# Minibinder variants against a bacterial transposase

The target was a bacterial transposase, or possibly one domain of it.

Target sequence: MLGVIKIDEKKVLKPIDEMLADPWQVDIQELFEASVNEPNEIKKNLYDSLYTYILQKRQEDIINRPGFVI

Starting binder sequence: QSYEGIQLTKILKKIESVEEVKLAVRWFLKMVQRKDPKVKNAVQQVVQAIAKENTIKGVARETIRIVEGSPKASQQMINDVLVLEPLYLNQ

This is the structural model for those sequences.
């Protein structure tokens, strides 16, 4: 059981991690519109969570930019 | 001033493009909405309006206008978006 779970977990997580690896490749306007317009509430919440994640990662990059001051 | 407003002010000091102003505004509004879900409609209106703007001045103007005009916006949220006012006057 343990070895099978590890194999299945890698197949699921790798494409998710690759999609989120560069927050600047994500079309943030498209993701916003999806989070507003999706009729399925569970899927809508997923899109909203992704939108929030991308916003926070992009802000993290700007804050860490050389010369940024508090 | 709220934590979100302070962070918006800090981010705005480093921004050099209209797209980065839009990003900061989107981030700020999302953080406010998380604490105060009743502003959801105002947040959606701002994000949709600033998507059409191609100047920093326009982004600042539309954000302030919509938030100030919203019946659901708190005084704190209104005060926070006024940090954008110098961008409207100077750009």
């Amino acid at each position: 059981m343990l070895g099978v779970i590890k194999i299945d977990e890698k197949k699921v997580l790798k494409p998710i991690d690759e999609m989120l690896a560069d927050p600047w490749q994500v079309d943030i306007q498209e993701l916003f519109e999806a989070s507003v317009n999706e009729p399925n509430e569970i899927k809508k919440n997923l899109y909203d969570s992704l939108y929030t994640y991308i916003l926070q990662k992009r802000q993290e990059d700007i804050i860490n930019r050389p010369g940024f001051v508090i | 001033q709220s934590y979100e407003g302070i962070q918006l002010t800090k981010i705005l000091k480093k921004i050099e493009s209209v797209e980065e102003v839009k990003l900061a505004v989107r981030w700020f509004l999302k953080m406010v909405q998380r604490k105060d879900p009743k502003v959801k409609n105002a947040v959606q209106q701002v994000v949709q309006a600033i998507a059409k703007e191609n100047t920093i001045k326009g982004v600042a103007r539309e954000t302030i206008r919509i938030v100030e005009g919203s019946p659901k916006a708190s005084q704190q949220m209104i005060n926070d978006v006024l940090v954008l006012e110098p961008l409207y006057l100077n750009q």

Every complex described here was modelled, and every binding outcome is a prediction from those models rather than a measurement.

## The binder's first three helices

The first design changed binder lysine 10 to methionine and leucine 23 to valine. Lys10, in helix 1, had no lasting contact with the target. Leu23, in helix 2, lay against target Trp24, Arg58 and Gln59, and its backbone hydrogen-bonded to Gln59. The design was predicted to bind more weakly than the starting binder, which remained the current lead. It could not be placed reliably on the target, so its contacts are unknown. Valine is shorter than leucine and less suited to a helix, but either swap could have been responsible.

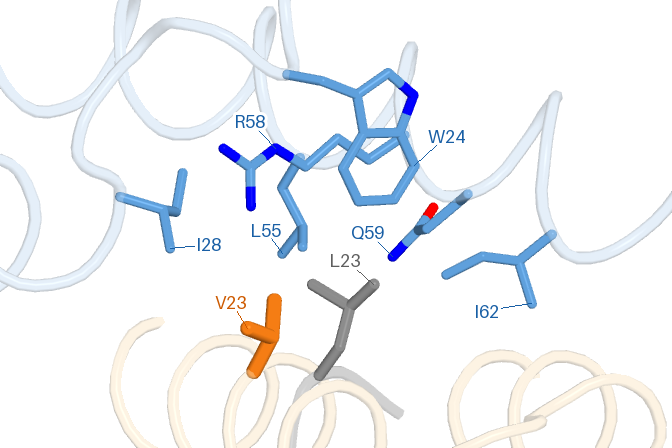
Binder leucine 23 to valine, with the old side chain in gray, the new one in orange, and target residues including Trp24, Arg58 and Gln59 in blue. Here and below, any dashes link polar atoms that lie close in one sampled model; the discussion ignores those that don't recur across predictions.

In helix 3, the next design changed binder glutamine 44 to tyrosine and glutamine 48 to lysine. Gln44 had rested on target Phe32 and Val36, while Gln48 only grazed target Phe32 and Glu33. Predicted binding was reduced, and no dependable model of the complex emerged. An aromatic ring near Phe32 and a positive charge near Glu33 look complementary on paper, so the cause is unclear.

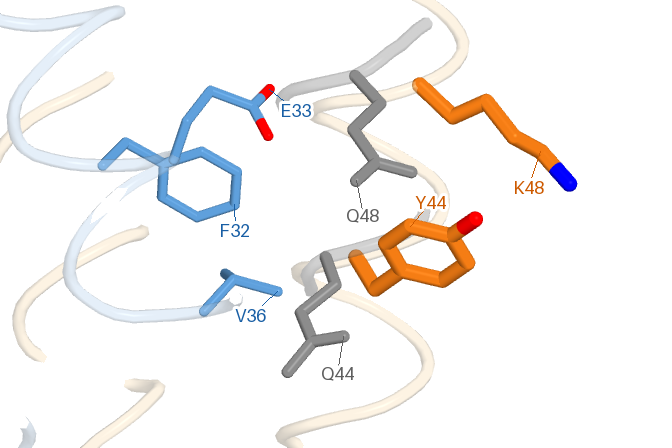
Binder glutamine 44 to tyrosine and glutamine 48 to lysine, overlaid on the lead's pose beside target Phe32, Glu33 and Val36.

Another design paired binder lysine 10 to threonine with valine 47 to phenylalanine. Of the old residues, only Val47 in helix 3 had a steady partner, target Phe32. This design was predicted to bind more weakly, and its position on the target was uncertain. A phenyl ring may have been too large for the space valine filled, although the two swaps cannot be separated.

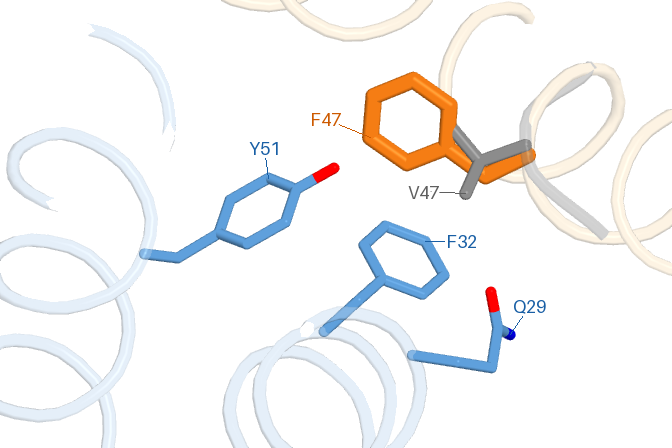
Binder valine 47 to phenylalanine, superimposed on the lead's pose near target Gln29, Phe32 and Tyr51.

Binder lysine 10 to phenylalanine was then tried alone, replacing a helix 1 side chain with no regular target partner. Predicted binding fell, and the model gave no trustworthy arrangement of the two chains. No lost contact explains this. Lysine may have been useful for its charge or its tolerance of solvent, both of which phenylalanine lacks.

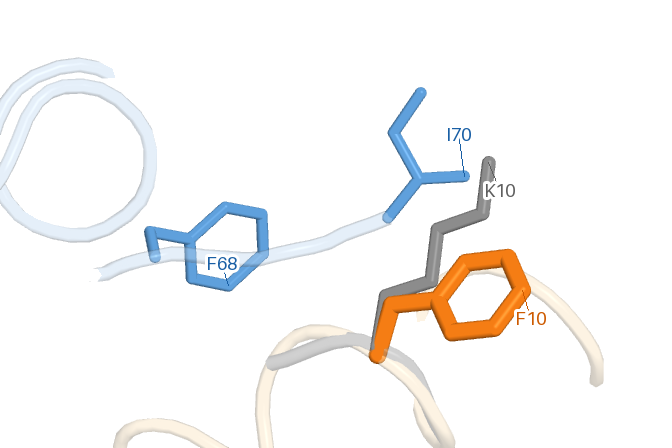
Binder lysine 10 to phenylalanine, laid onto the lead's pose with target Phe68 and Ile70.

In helix 2, binder alanine 24 to isoleucine enlarged a residue that had only brushed target Gln59. The design was predicted to bind more weakly than the current lead. Its contacts could not be established, but a bulky, branched side chain may have crowded either the target helix or the binder's own core.

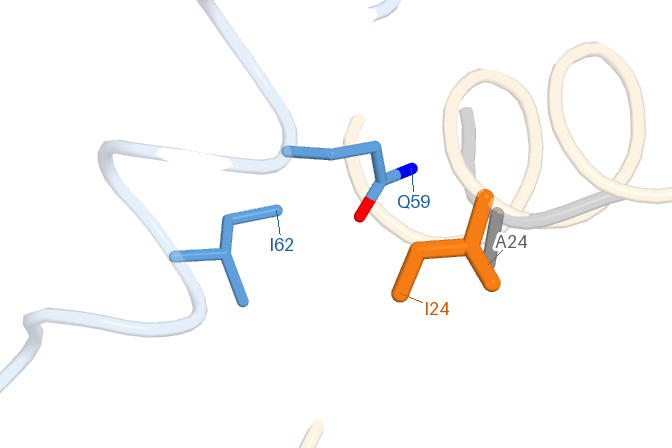
Binder alanine 24 to isoleucine, overlaid on the lead's pose next to target Gln59 and Ile62.

Two helix 1 swaps came together next, binder lysine 10 to arginine and lysine 14 to tyrosine. Lys10 had no stable partner, and Lys14 made glancing contact with target Arg65, Pro66 and Gly67. Predicted binding was reduced, with no reliable placement of the binder. Arginine preserved the charge at position 10 while tyrosine removed one beside the target loop, but neither swap was tested alone.

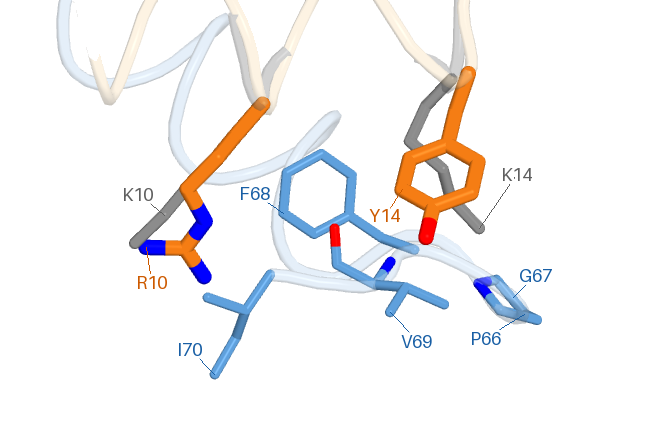
Binder lysine 10 to arginine and lysine 14 to tyrosine, set on the lead's pose along target Pro66 through Ile70.

The following design changed binder arginine 26 to proline and glutamine 48 to methionine. Arg26, in helix 2, had hydrogen-bonded to target Gln29 and leaned on target Leu55, whereas Gln48 touched the target only lightly. Weaker binding was predicted, and the geometry of the complex was unresolved. Proline cannot supply arginine's hydrogen bond and tends to break a helix, which makes it a plausible cause, though the methionine may also have contributed.

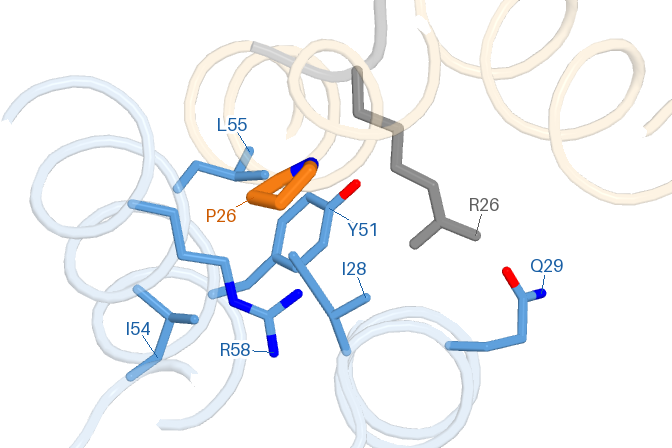
Binder arginine 26 to proline, superimposed on the lead's pose among target residues including Gln29, Tyr51 and Leu55.

## Binder helix 2 and the loop before it

Binder glutamate 20 to tryptophan replaced a helix 2 residue that formed a salt bridge with target Arg65. Predicted binding was reduced, so the starting binder was still the current lead. The new contacts could not be read with confidence. Tryptophan can stack against arginine, but here it probably could not make up for the missing negative charge.

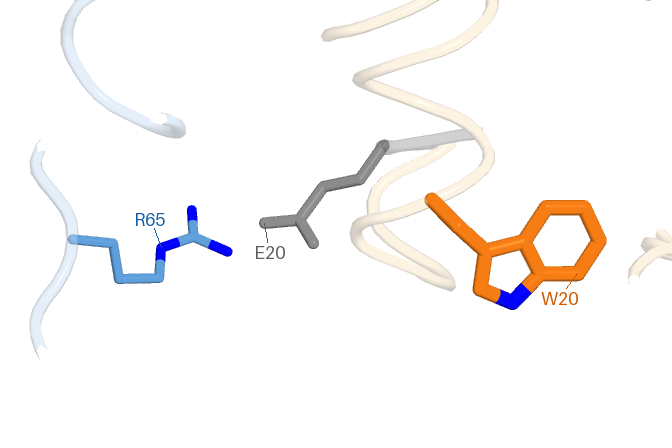
Binder glutamate 20 to tryptophan, overlaid on the lead's pose beside target Arg65.

The next design combined binder glutamate 20 to aspartate with leucine 23 to serine. Glu20 had paired with target Arg65, and Leu23 had contacted target Trp24, Arg58 and Gln59. This design was predicted to bind far more tightly and became the current lead, with both swaps carried forward.

Asp20 kept the salt bridge and also lay against target Ile62, while Ser23 retained only the contact with target Trp24. Elsewhere, binder Ile11 reached target Ile62, and binder Trp27 exchanged its packing against target Gln56 for a hydrogen bond. The two shorter side chains may have let the helices settle more favorably against the target without giving up the charge pair. Their separate shares of the gain are unknown.

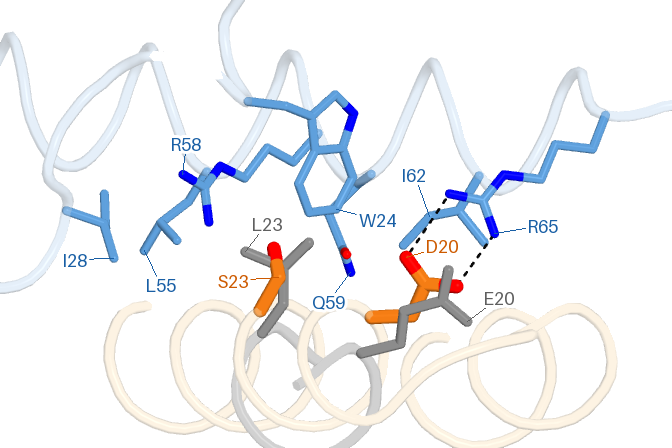
Binder glutamate 20 to aspartate and leucine 23 to serine, with target residues including Trp24, Arg58, Ile62 and Arg65.

Farther along helix 2, binder arginine 34 to lysine altered a residue with no persistent target contact. Predicted binding improved, and this design took over as the current lead. Lys34 had no steady partner either, and binder Gln44 lost its contact with target Val36. The charge was unchanged, and the contacts do not explain the gain.

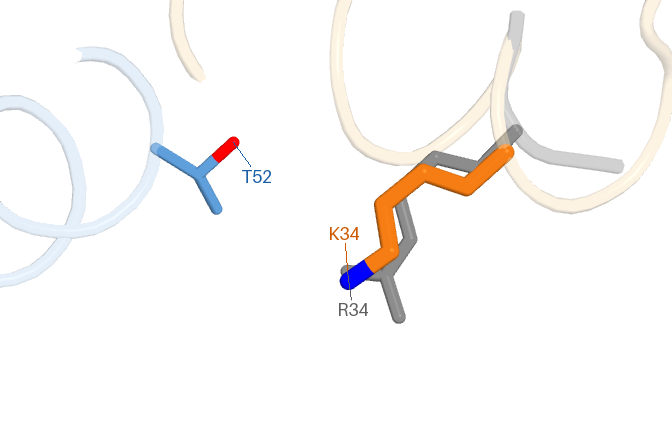
Binder arginine 34 to lysine, shown with target Thr52.

In the loop between helices 1 and 2, binder isoleucine 15 to serine replaced a residue that just skimmed target Arg65. The design was predicted to bind more tightly, so Ser15 joined Asp20, Ser23 and Lys34 in the current lead.

Ser15 itself made only faint contact with target Ile62 and Arg65. However, binder Ser23 gained a hydrogen bond to target Arg58 and binder Gln44 regained target Val36, while binder Glu16 stopped packing against target Arg65. A small polar residue may have suited the loop better and allowed the neighboring helices to adjust.

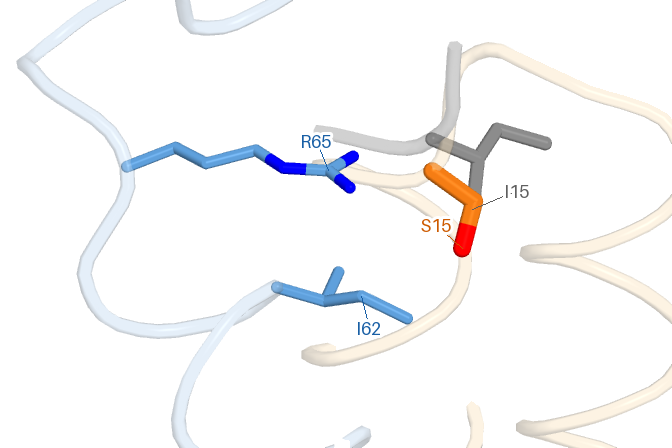
Binder isoleucine 15 to serine, near target Ile62 and Arg65.

Binder serine 23 to methionine came next. Ser23 had sat against target Trp24 and Arg58 and hydrogen-bonded to the latter. Predicted binding was reduced, and the serine stayed. Met23 touched target Trp24, Ile28, Leu55 and Arg58 but made no hydrogen bond. Binder Lys30 also picked up target Leu55, while binder Ala51 lost target Gln29. The wider hydrophobic contact apparently did not repay the lost polar bond or the added bulk. A preference for a small polar residue here would also fit the leucine and valine designs.

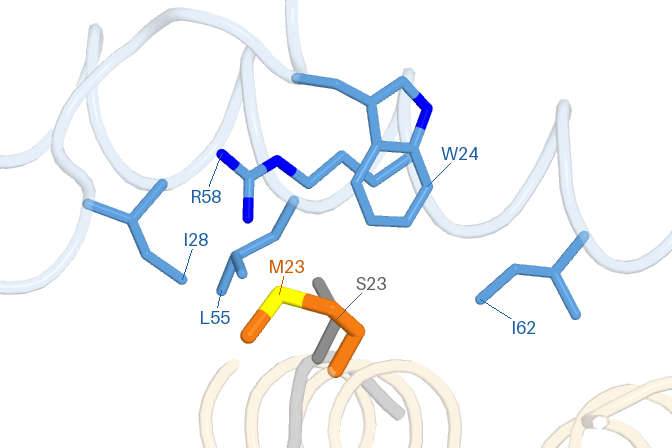
Binder serine 23 to methionine, among target Trp24, Ile28, Leu55, Arg58 and Ile62.

## Binder helix 1 and the surface around target Arg65

Binder lysine 13 to tryptophan changed a helix 1 residue that had no consistent contact with the target. The design was predicted to bind more weakly and was not kept. Trp13 found no partner either, and the hydrogen bond from binder Ser23 to target Arg58 disappeared. The large ring may have acted indirectly, by shifting how the binder's helices sat.

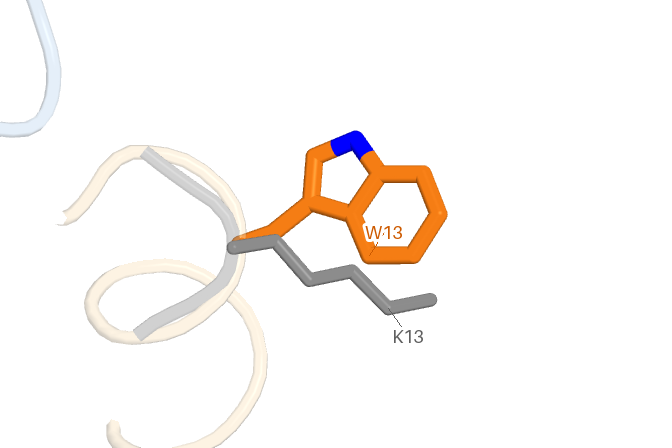
Binder lysine 13 to tryptophan, with no target residue near enough to be drawn.

Another design changed binder lysine 14 to arginine and aspartate 20 to threonine. In the current lead, Lys14 lay across target Ile62 and Ile63 and hydrogen-bonded to the backbone of target Ile63 and Arg65, while its own backbone also bonded to Arg65. Asp20 touched target Ile62 and formed the salt bridge with Arg65. Predicted binding was greatly reduced, and the lead stood.

No credible bound arrangement was obtained. Threonine removed the negative charge, and arginine's broad tip may not have fitted the backbone site that held lysine. Either change, or both, could have loosened this end of the interface.

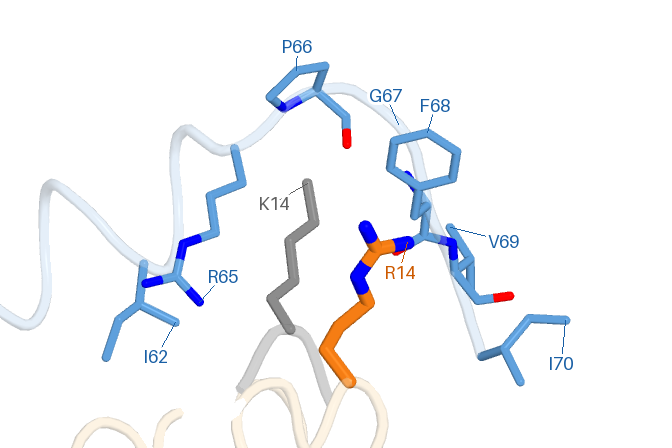
Binder lysine 14 to arginine, laid onto the lead's pose beside target Ile62 and Arg65 through Ile70.

Binder isoleucine 11 to tryptophan was then combined with tryptophan 27 to glutamine. Ile11, in helix 1, had nestled against target Gln59, Ile62 and Ile63. Trp27, in helix 2, had covered target Leu55 and Gln59 and hydrogen-bonded to target Gln56. The design was predicted to bind more weakly, and neither swap was retained. Each new residue contacted only Gln59. Lost cover over the target's hydrophobic side chains was the likely cost, though it cannot be divided between the swaps.

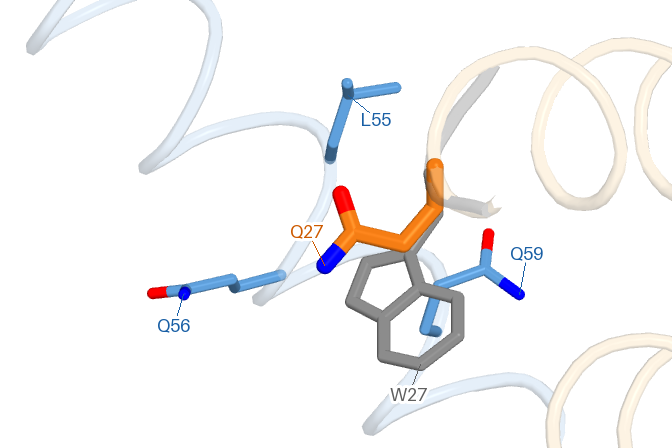
Binder tryptophan 27 to glutamine, facing target Leu55, Gln56 and Gln59.

Near the start of helix 2, binder glutamate 19 to valine replaced a residue in marginal contact with target Trp24. Predicted binding was essentially unchanged, and the current lead kept Glu19. Val19 rested on Trp24, and binder Glu16 gained packing against target Arg65. These additions may have been too peripheral to matter, or were offset by valine's poorer fit to a helix.

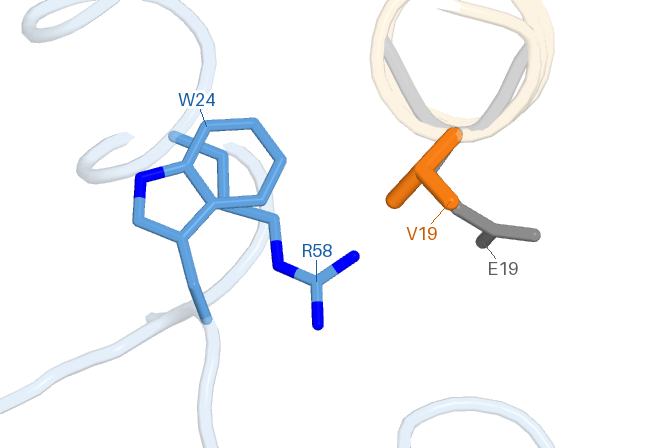
Binder glutamate 19 to valine, next to target Trp24 and Arg58.

A further design changed binder glutamate 16 to arginine and tyrosine 88 to phenylalanine. Glu16, in the loop, had formed a salt bridge with target Arg65, while Tyr88 in helix 5 had no steady target contact. Predicted binding stayed about the same, and the swaps were not carried forward. Arg16 lay against Arg65, bringing like charges together, and Phe88 gained no partner. The loop's salt bridge therefore seemed dispensable, perhaps because binder Asp20 already paired with the same arginine, although compensation by Phe88 cannot be excluded.

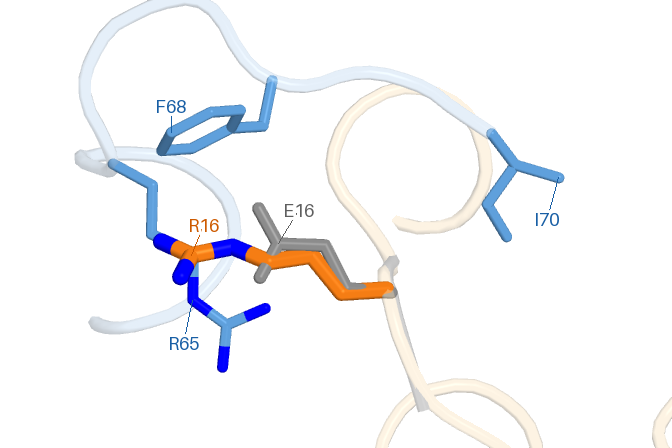
Binder glutamate 16 to arginine, with target Arg65, Phe68 and Ile70.

## The whole interface

The best design overall carried four binder swaps: isoleucine 15 to serine, glutamate 20 to aspartate, leucine 23 to serine and arginine 34 to lysine. It was predicted to bind far more tightly than the starting binder, and its interface was modelled with confidence.

Its sequence: QSYEGIQLTKILKKSESVEDVKSAVRWFLKMVQKKDPKVKNAVQQVVQAIAKENTIKGVARETIRIVEGSPKASQQMINDVLVLEPLYLNQ

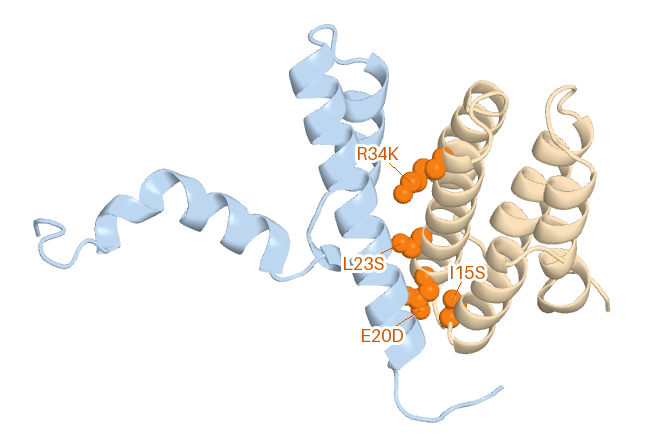
The whole complex, with the target in pale blue, the binder in pale orange and the side chains that differ from the start as orange spheres.

Around target Ile62, Ile63 and Arg65, the predictions favored a short acidic residue at binder position 20 and a lysine at 14 that could reach the target backbone. Beside target Trp24 and Arg58, they favored a small hydrogen-bonding residue at binder position 23, where serine outperformed methionine. Serine at binder position 15 and lysine at 34 each improved predicted binding with little or no direct contact.

Along the target helix from Leu55 to Ile63, the favored design kept the aliphatic binder Ile11 and the aromatic Trp27 as hydrophobic cover. Binder Arg26 lay on target Ile28 and Leu55 and hydrogen-bonded to target Gln29 and Tyr51, while binder Lys30 paired with target Asp48. In helix 3, binder Gln44 and Val47 covered target Phe32, and binder Gln48 and Ala51 met target Gln29. These positions, like Lys14, were changed only in pairs or not at all, so their individual requirements are less certain.

The predictions argued against removing the acid at binder position 20, adding hydrophobic bulk at 23 or 24, and replacing the lysines at 10 or 13 with aromatic rings. More tentatively, they disfavored proline within helix 2 and large rings at binder positions 11, 14, 44 and 47. Overall, they favored compact side chains at the start of helix 2, with the surrounding polar bonds and hydrophobic cover preserved.